Scientist: The target is large ribosomal subunit protein uL29 from Candidatus Paceibacterota: MKQNDIRKLHELESLDLAQKLSELRRSFVSLRLQKFAGKLTNQAQVSHLAKDIARVLTVMKEKTKVIA

The starting minibinder is: SEEELEAIDRRFKAIEVGRLKELLDLYDAKIQEKLDSGRESAEEIVAAMDRIVGAMIDAIDEMAALDPAEPEAFDRLEAVTDELEAFIRNQ

Predicted structure:
């Protein structure tokens, strides 16, 4: 995820962030299935998704802590 | 024979992948319903995601530990996926 995209996450409302998180988690489980089936060809995709998920969660936590 | 074991393994994995893809669709529908309903906060929806995704990963790991050559393996595969479906529907 590019730095500009990361800054745009802070502009999203909490429910929009939840929608984004759901999409990322769906993709993460799908890659785990591909790995189990022996079809995963790009391990970096898993790492990238895990980092994106962590970043979205961090932004969500910042919004709920009343840290403006 | 080795050929028979490989065929059994391929069939087992194909069934697992097919069933879990259906359950990913169920996950999407469940989360979208929560987003649309307005009955839950973003935090509550994320907690539901955590529970569902955790259960899916645990199921994948359990099924990966099964030996498709064992007589009970396919029955256990069905049980694990049926239990996961019921769990998702109850979230």
């Amino acid at each position: 995820m590019k730095q500009n995209d990361i800054r745009k996450l802070h502009e999203l409302e909490s429910l929009d962030l939840a929608q984004k998180l759901s999409e990322l988690r769906r993709s993460f489980v799908s890659l785990r299935l591909q790995k189990f089936a022996g079809k995963l060809t790009n391990q970096a995709q898993v790492s990238h998704l895990a980092k994106d998920i962590a970043r979205v969660l961090t932004v969500m936590k910042e919004k709920t802590k009343v840290i403006a | 024979s080795e050929e028979e074991l490989e065929a059994i393994d391929r069939r087992f994995k194909a069934i697992e992948v097919g069933r879990l893809k259906e359950l990913l669709d169920l996950y999407d529908a469940k989360i979208q319903e929560k987003l649309d309903s307005g009955r839950e906060s973003a935090e509550e929806i994320v907690a539901a995601m955590d529970r569902i995704v955790g259960a899916m990963i645990d199921a994948i790991d359990e099924m990966a530990a099964l030996d498709p050559a064992e007589p009970e393996a396919f029955d256990r595969l069905e049980a694990v996926t049926d239990e996961l479906e019921a769990f998702i529907r109850n979230q």

Colleague: Every structure and outcome here reflects a computed view of the interface, not a laboratory measurement.

Scientist: Binder Asp28, on helix 1, forms a salt bridge with target Arg26. What is the predicted effect of Asp28→Tyr?

Colleague: Strongly negative, so the starting design remains the incumbent. The mutant has no reliable placement on the target. Losing the charge pairing may be responsible.

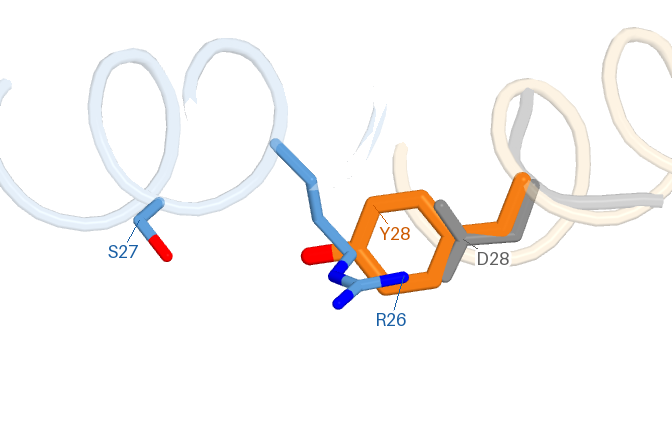
Asp28→Tyr overlaid on the earlier pose, with the old side chain gray, the new one orange, and target Arg26 and Ser27 blue. The close-ups each come from a single predicted structure, whose polar contacts are dashed; a bond that most other predictions lack is treated as absent in the text.

Scientist: Binder Leu20, also on helix 1, rests against target Leu33. Would Leu20→Met compromise the hold?

Colleague: Unlikely; the hold is predicted to tighten, and this becomes the incumbent. Met20 still meets target Leu33, while binder Ile57 gains target Phe28. Flexible methionine may fit this nonpolar patch more comfortably.

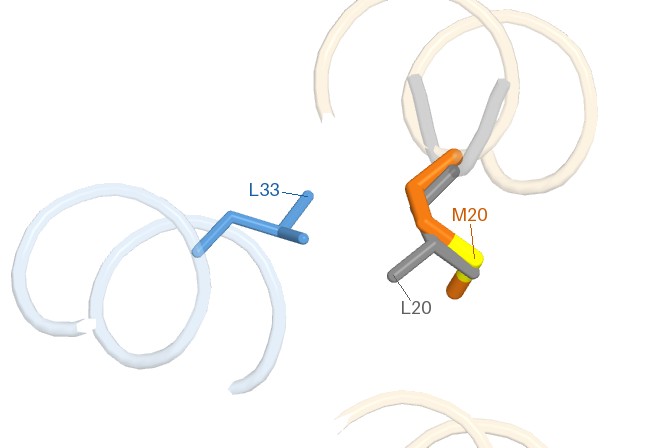
Leu20→Met beside target Leu33.

Scientist: Binder Leu35, on helix 1, touches target Gln19; binder Met49, on helix 2, lies against target Ala18, Leu21, Ser22 and Arg25. Briefly, what follows from Leu35→Tyr/Met49→Gln?

Colleague: A steep predicted decline, so neither is kept. No dependable bound arrangement emerges, and this mutant cannot separate the bulkier ring from the more polar glutamine.

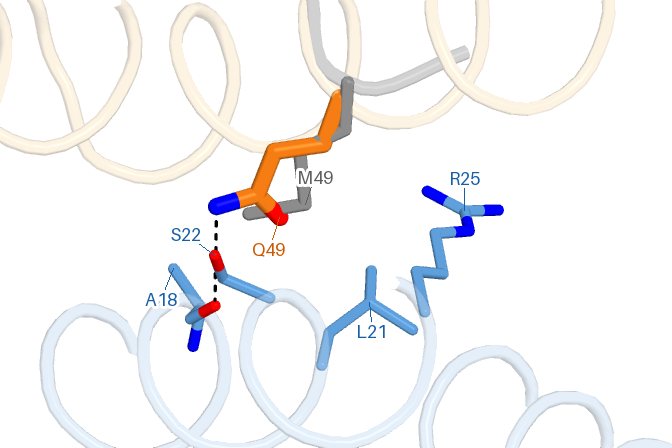
Met49→Gln with target Ala18, Leu21, Ser22 and Arg25.

Scientist: Binder Asp28 pairs with target Arg26, and binder Ala42, on helix 2, touches target Ser14. Would Asp28→Thr/Ala42→Leu bind better or worse than the incumbent?

Colleague: Far worse, by prediction, with no trustworthy docking. Threonine removes a charge and leucine might crowd a tight spot; either or both could matter.

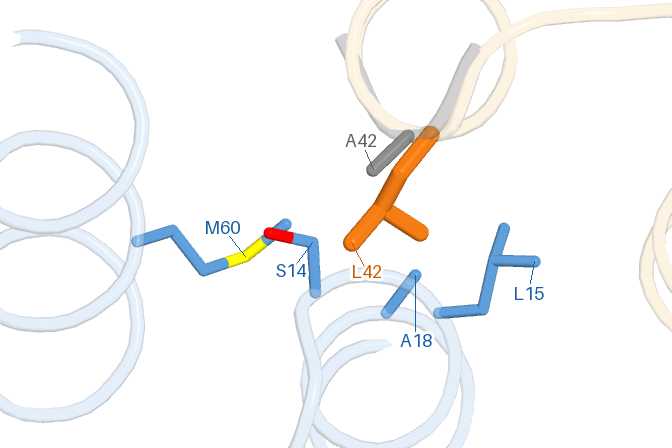
Ala42→Leu overlaid on the earlier pose, near target Ser14, Leu15, Ala18 and Met60.

Scientist: Binder Met49 still covers target Ala18, Leu21, Ser22 and Arg25. Further along helix 2, Ile57 contacts target Phe28, Val29 and Arg32. True or false: Met49→Gln/Ile57→Leu costs binding.

Colleague: False; it gains predicted binding and becomes the incumbent. Leu57 keeps the same partners. Gln49 hydrogen-bonds to target Arg25 and the backbone of Ala18 and Ser22, retaining most of the packing. An amide may suit this partly polar site, though neither mutation is isolated. The earlier collapse now seems more likely to involve binder Tyr35.

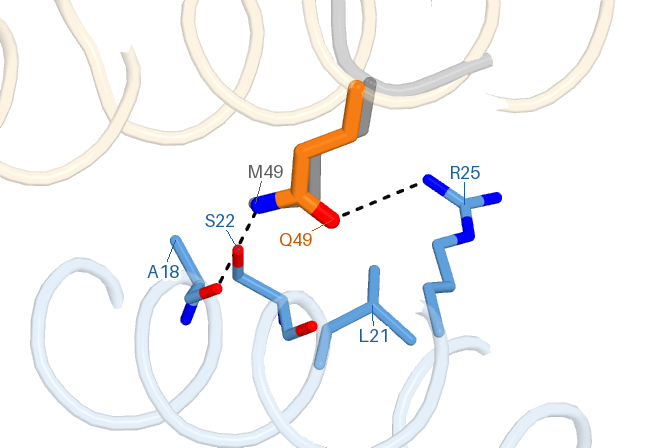
Met49→Gln among target Ala18, Leu21, Ser22 and Arg25.

Scientist: Binder Asp28 still bridges to target Arg26. With Asp28→Tyr, would this incumbent hold more firmly?

Colleague: No, about as firmly in the prediction, so aspartate stays. Tyr28 hydrogen-bonds to target Gln19 and leans on Glu23 and Arg26, while binder Leu24 and Tyr27 lose hydrogen bonds. The mutations kept since the start apparently make the salt bridge dispensable.

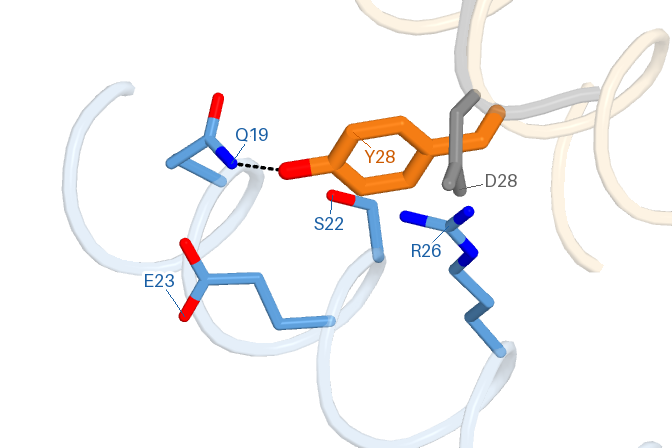
Asp28→Tyr with target Gln19, Ser22, Glu23 and Arg26.

Scientist: On binder helix 1, Glu16 touches target Leu33, and Leu35 touches target Gln19. What is the expected effect of Glu16→Phe/Leu35→Arg?

Colleague: Positive, and both carry forward. Phe16 nestles against target Leu33 and Phe36, and binder Phe12 and Val17 now reach that ring too. Arg35 forms a salt bridge with target Asp16 and hydrogen-bonds to the backbone of target Leu15. Each plausibly matches its surroundings better, aromatic against nonpolar and positive against negative, but their shares are unknown.

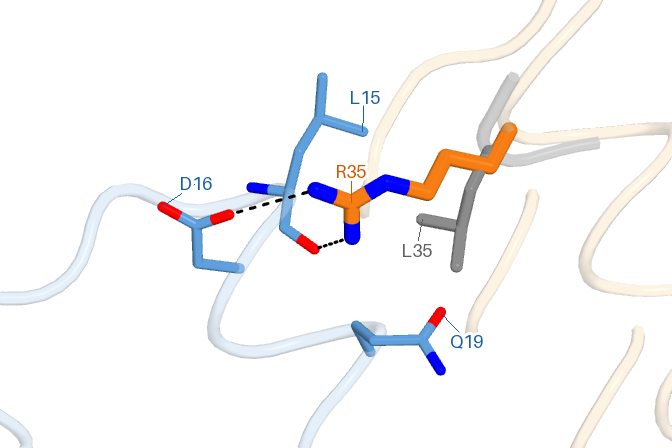
Leu35→Arg near target Leu15, Asp16 and Gln19.

Scientist: Would Asp28→Gln, replacing that same acidic partner of target Arg26, compromise the hold now?

Colleague: Unlikely; the modelled hold stays about the same, and the incumbent stands. Gln28 touches target Arg26 without the salt bridge. Binder Asp25 also pairs with that arginine, perhaps cushioning the loss.

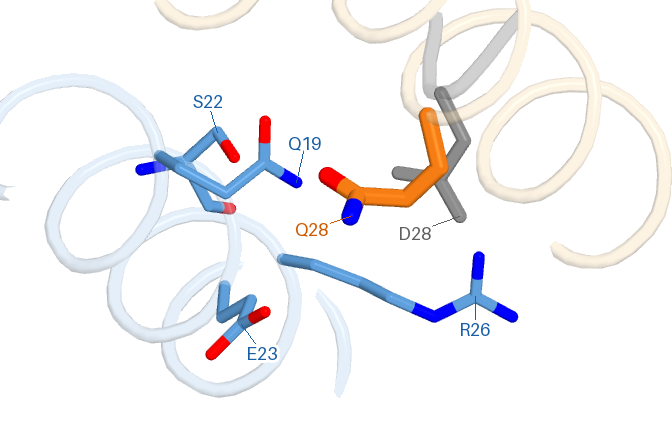
Asp28→Gln with target Gln19, Ser22, Glu23 and Arg26.

Scientist: Binder Phe12, on helix 1, sits against target Phe36. What is the predicted consequence of Phe12→Tyr?

Colleague: None, so it is not kept. Tyrosine preserves the ring contact, and its hydroxyl seems to add little.

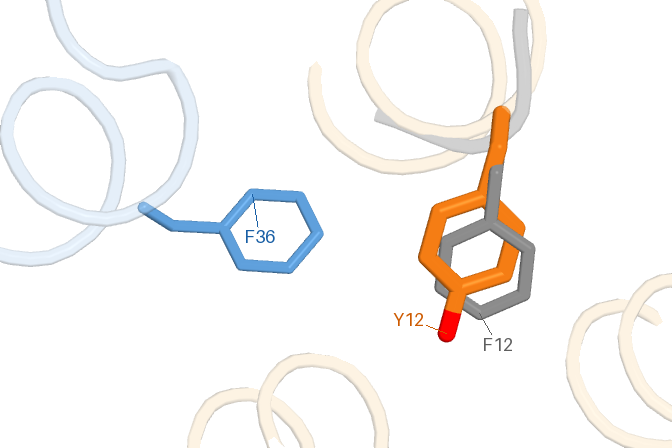
Phe12→Tyr beside target Phe36.

Scientist: Binder Ala29, on helix 1, has no consistent target contact. Would Ala29→Glu bind better or worse?

Colleague: Neither; predicted binding is similar, and alanine stays. Glutamate finds no lasting partner either, probably explaining why the added charge matters little.

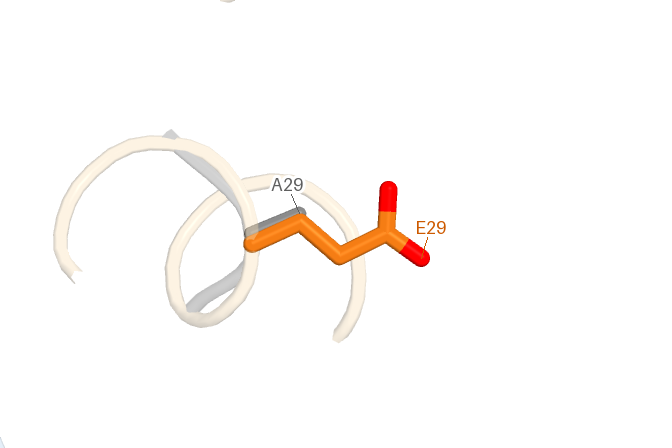
Ala29→Glu, with no target residue near enough to draw.

Scientist: On binder helix 1, Lys13 contacts target Phe36 and Ala37, and Val17 contacts target Phe36. True or false: Lys13→Thr/Val17→Leu costs binding.

Colleague: False; computed binding is retained, without displacing the incumbent. Thr13 keeps lysine's partners, suggesting that charge is unnecessary here. Leu17 only grazes target Leu33, Phe36 and Ala37.

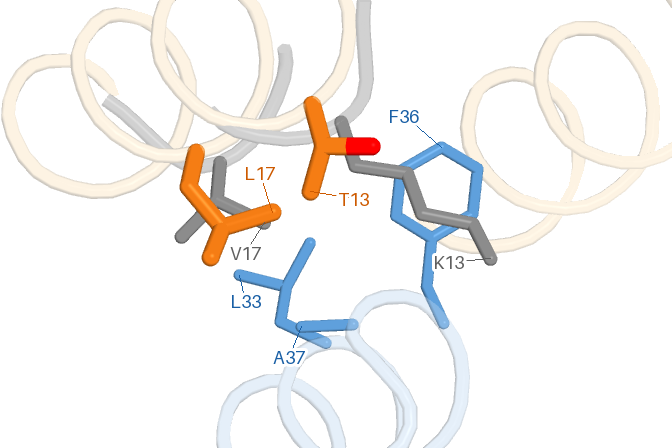
Lys13→Thr/Val17→Leu near target Leu33, Phe36 and Ala37.

Scientist: On binder helix 2, Glu43 hydrogen-bonds to target Thr64, and Ala64 touches target Phe36. Would Glu43→Gln/Ala64→Ser hold more firmly?

Colleague: No, the expected hold is much as before, so neither is adopted. Both new residues merely brush those partners, implying that these peripheral contacts contribute little.

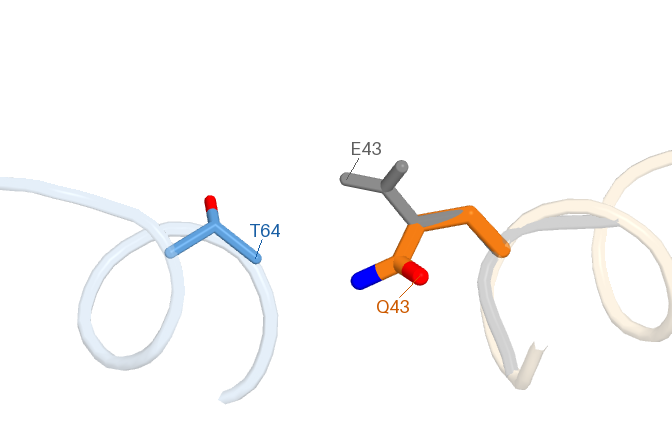
Glu43→Gln beside target Thr64.

Scientist: Binder Asp25, on helix 1, makes a salt bridge with target Arg26. What is the predicted effect of Asp25→Tyr?

Colleague: Neutral, leaving the incumbent in place. Tyr25 scarcely reaches that arginine, and binder Leu24 loses its backbone hydrogen bond to it. Binder Asp28 may supply enough opposing charge.

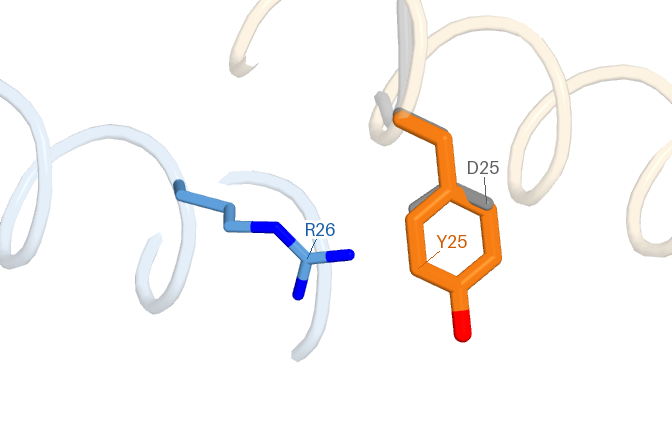
Asp25→Tyr beside target Arg26.

Scientist: Binder Val46, on helix 2, lies against target Ala18, Leu21 and Met60, with its backbone hydrogen-bonded to target Arg25. Would Val46→Met compromise the hold?

Colleague: Unlikely; the modelled hold is similar, and valine stays. Methionine preserves all those contacts, so this nonpolar patch seems to accept a longer side chain without rewarding it.

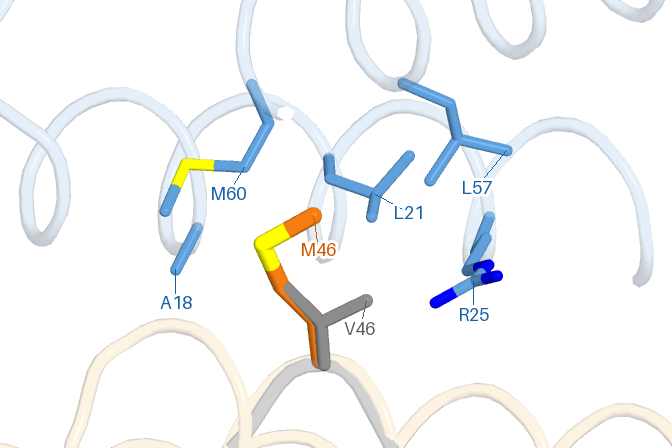
Val46→Met with target Ala18, Leu21, Arg25, Leu57 and Met60.

Scientist: Binder Gln49 hydrogen-bonds to target Arg25 and the backbone of Ala18, and touches Leu21 and Ser22. What consequence does Gln49→Tyr have?

Colleague: A predicted decline, so glutamine remains. Tyr49 keeps the bond to target Ala18 but loses Arg25, and binder Leu24 loses its hydrogen bond to target Arg26. The rigid ring probably fits this network less well than the amide.

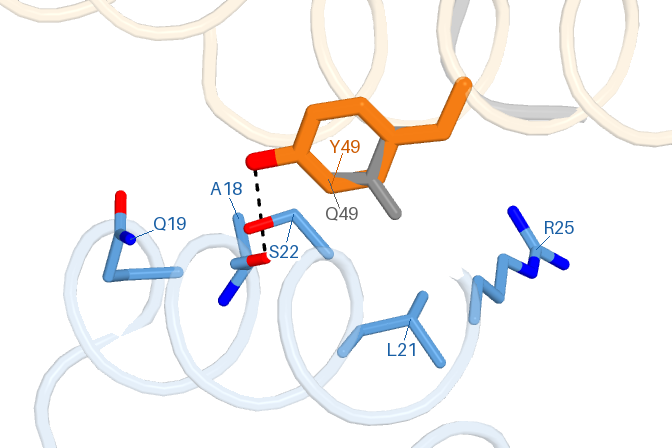
Gln49→Tyr among target Ala18, Gln19, Leu21, Ser22 and Arg25.

Scientist: Binder Gln49 therefore keeps its bonds, and Val53, a turn along, rests on target Arg25. Would Gln49→Met/Val53→Asp bind better or worse?

Colleague: Far worse, as computed. Met49 touches only target Ser22, and Asp53 meets target Arg25 without forming a salt bridge. Binder Leu24, Asp25 and Tyr27 also lose polar contacts. Losing the amide and enclosing an unpaired charge could both hurt, but their effects are not separated.

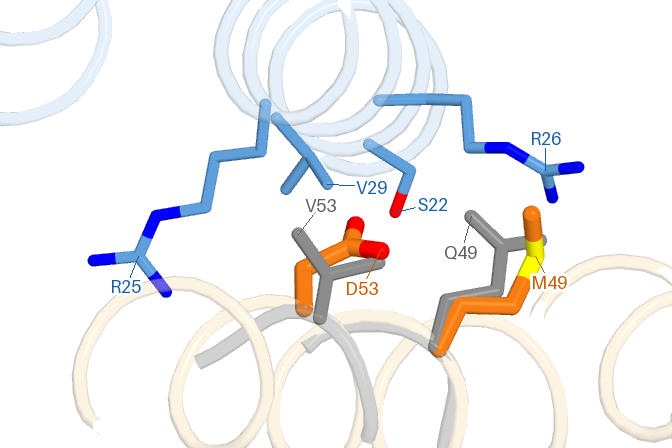
Gln49→Met/Val53→Asp, with the old binder overlaid on the new pose, near target Ser22, Arg25, Arg26 and Val29.

Scientist: Which design comes out best overall?

Colleague: The one carrying Glu16→Phe/Leu20→Met/Leu35→Arg/Met49→Gln/Ile57→Leu. It has a confidently modelled interface and is predicted to bind far better than the start. Its sequence is: SEEELEAIDRRFKAIFVGRMKELLDLYDAKIQEKRDSGRESAEEIVAAQDRIVGAMLDAIDEMAALDPAEPEAFDRLEAVTDELEAFIRNQ

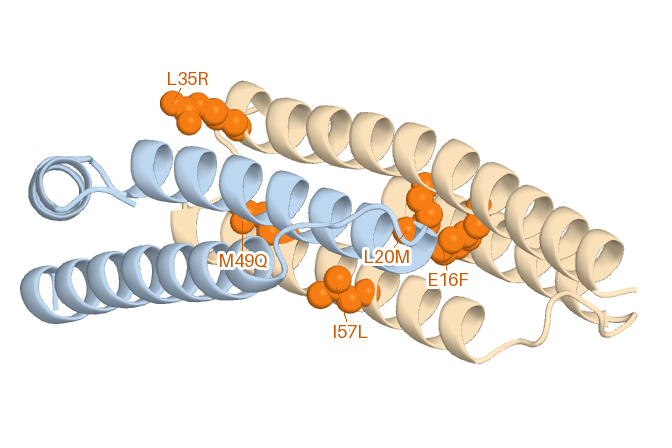
The final complex, with the target pale blue, the binder pale orange and side chains differing from the start as orange spheres.

Scientist: What does this target want from a binder?

Colleague: The predictions favor nonpolar side chains around target Leu33 and Phe36, supplied by binder Phe16 and Met20, with Leu57 against target Phe28 and valine or methionine at binder position 46. They favor polar partners elsewhere: binder Gln49 for target Arg25 and the nearby backbone, and binder Arg35 for target Asp16. Of the retained mutations, only Leu20→Met shows its benefit alone.

Binder Asp25 and Asp28 pair with target Arg26, while the untested binder Asp50 and Asp61 pair with target Arg25 and Arg32. The best design tolerates losing either Asp25 or Asp28, but the starting design does not tolerate Asp28→Tyr, so context matters. The predictions argue against binder Tyr49 and, less certainly because each comes with another mutation, against Tyr35, Thr28, Leu42 and Asp53.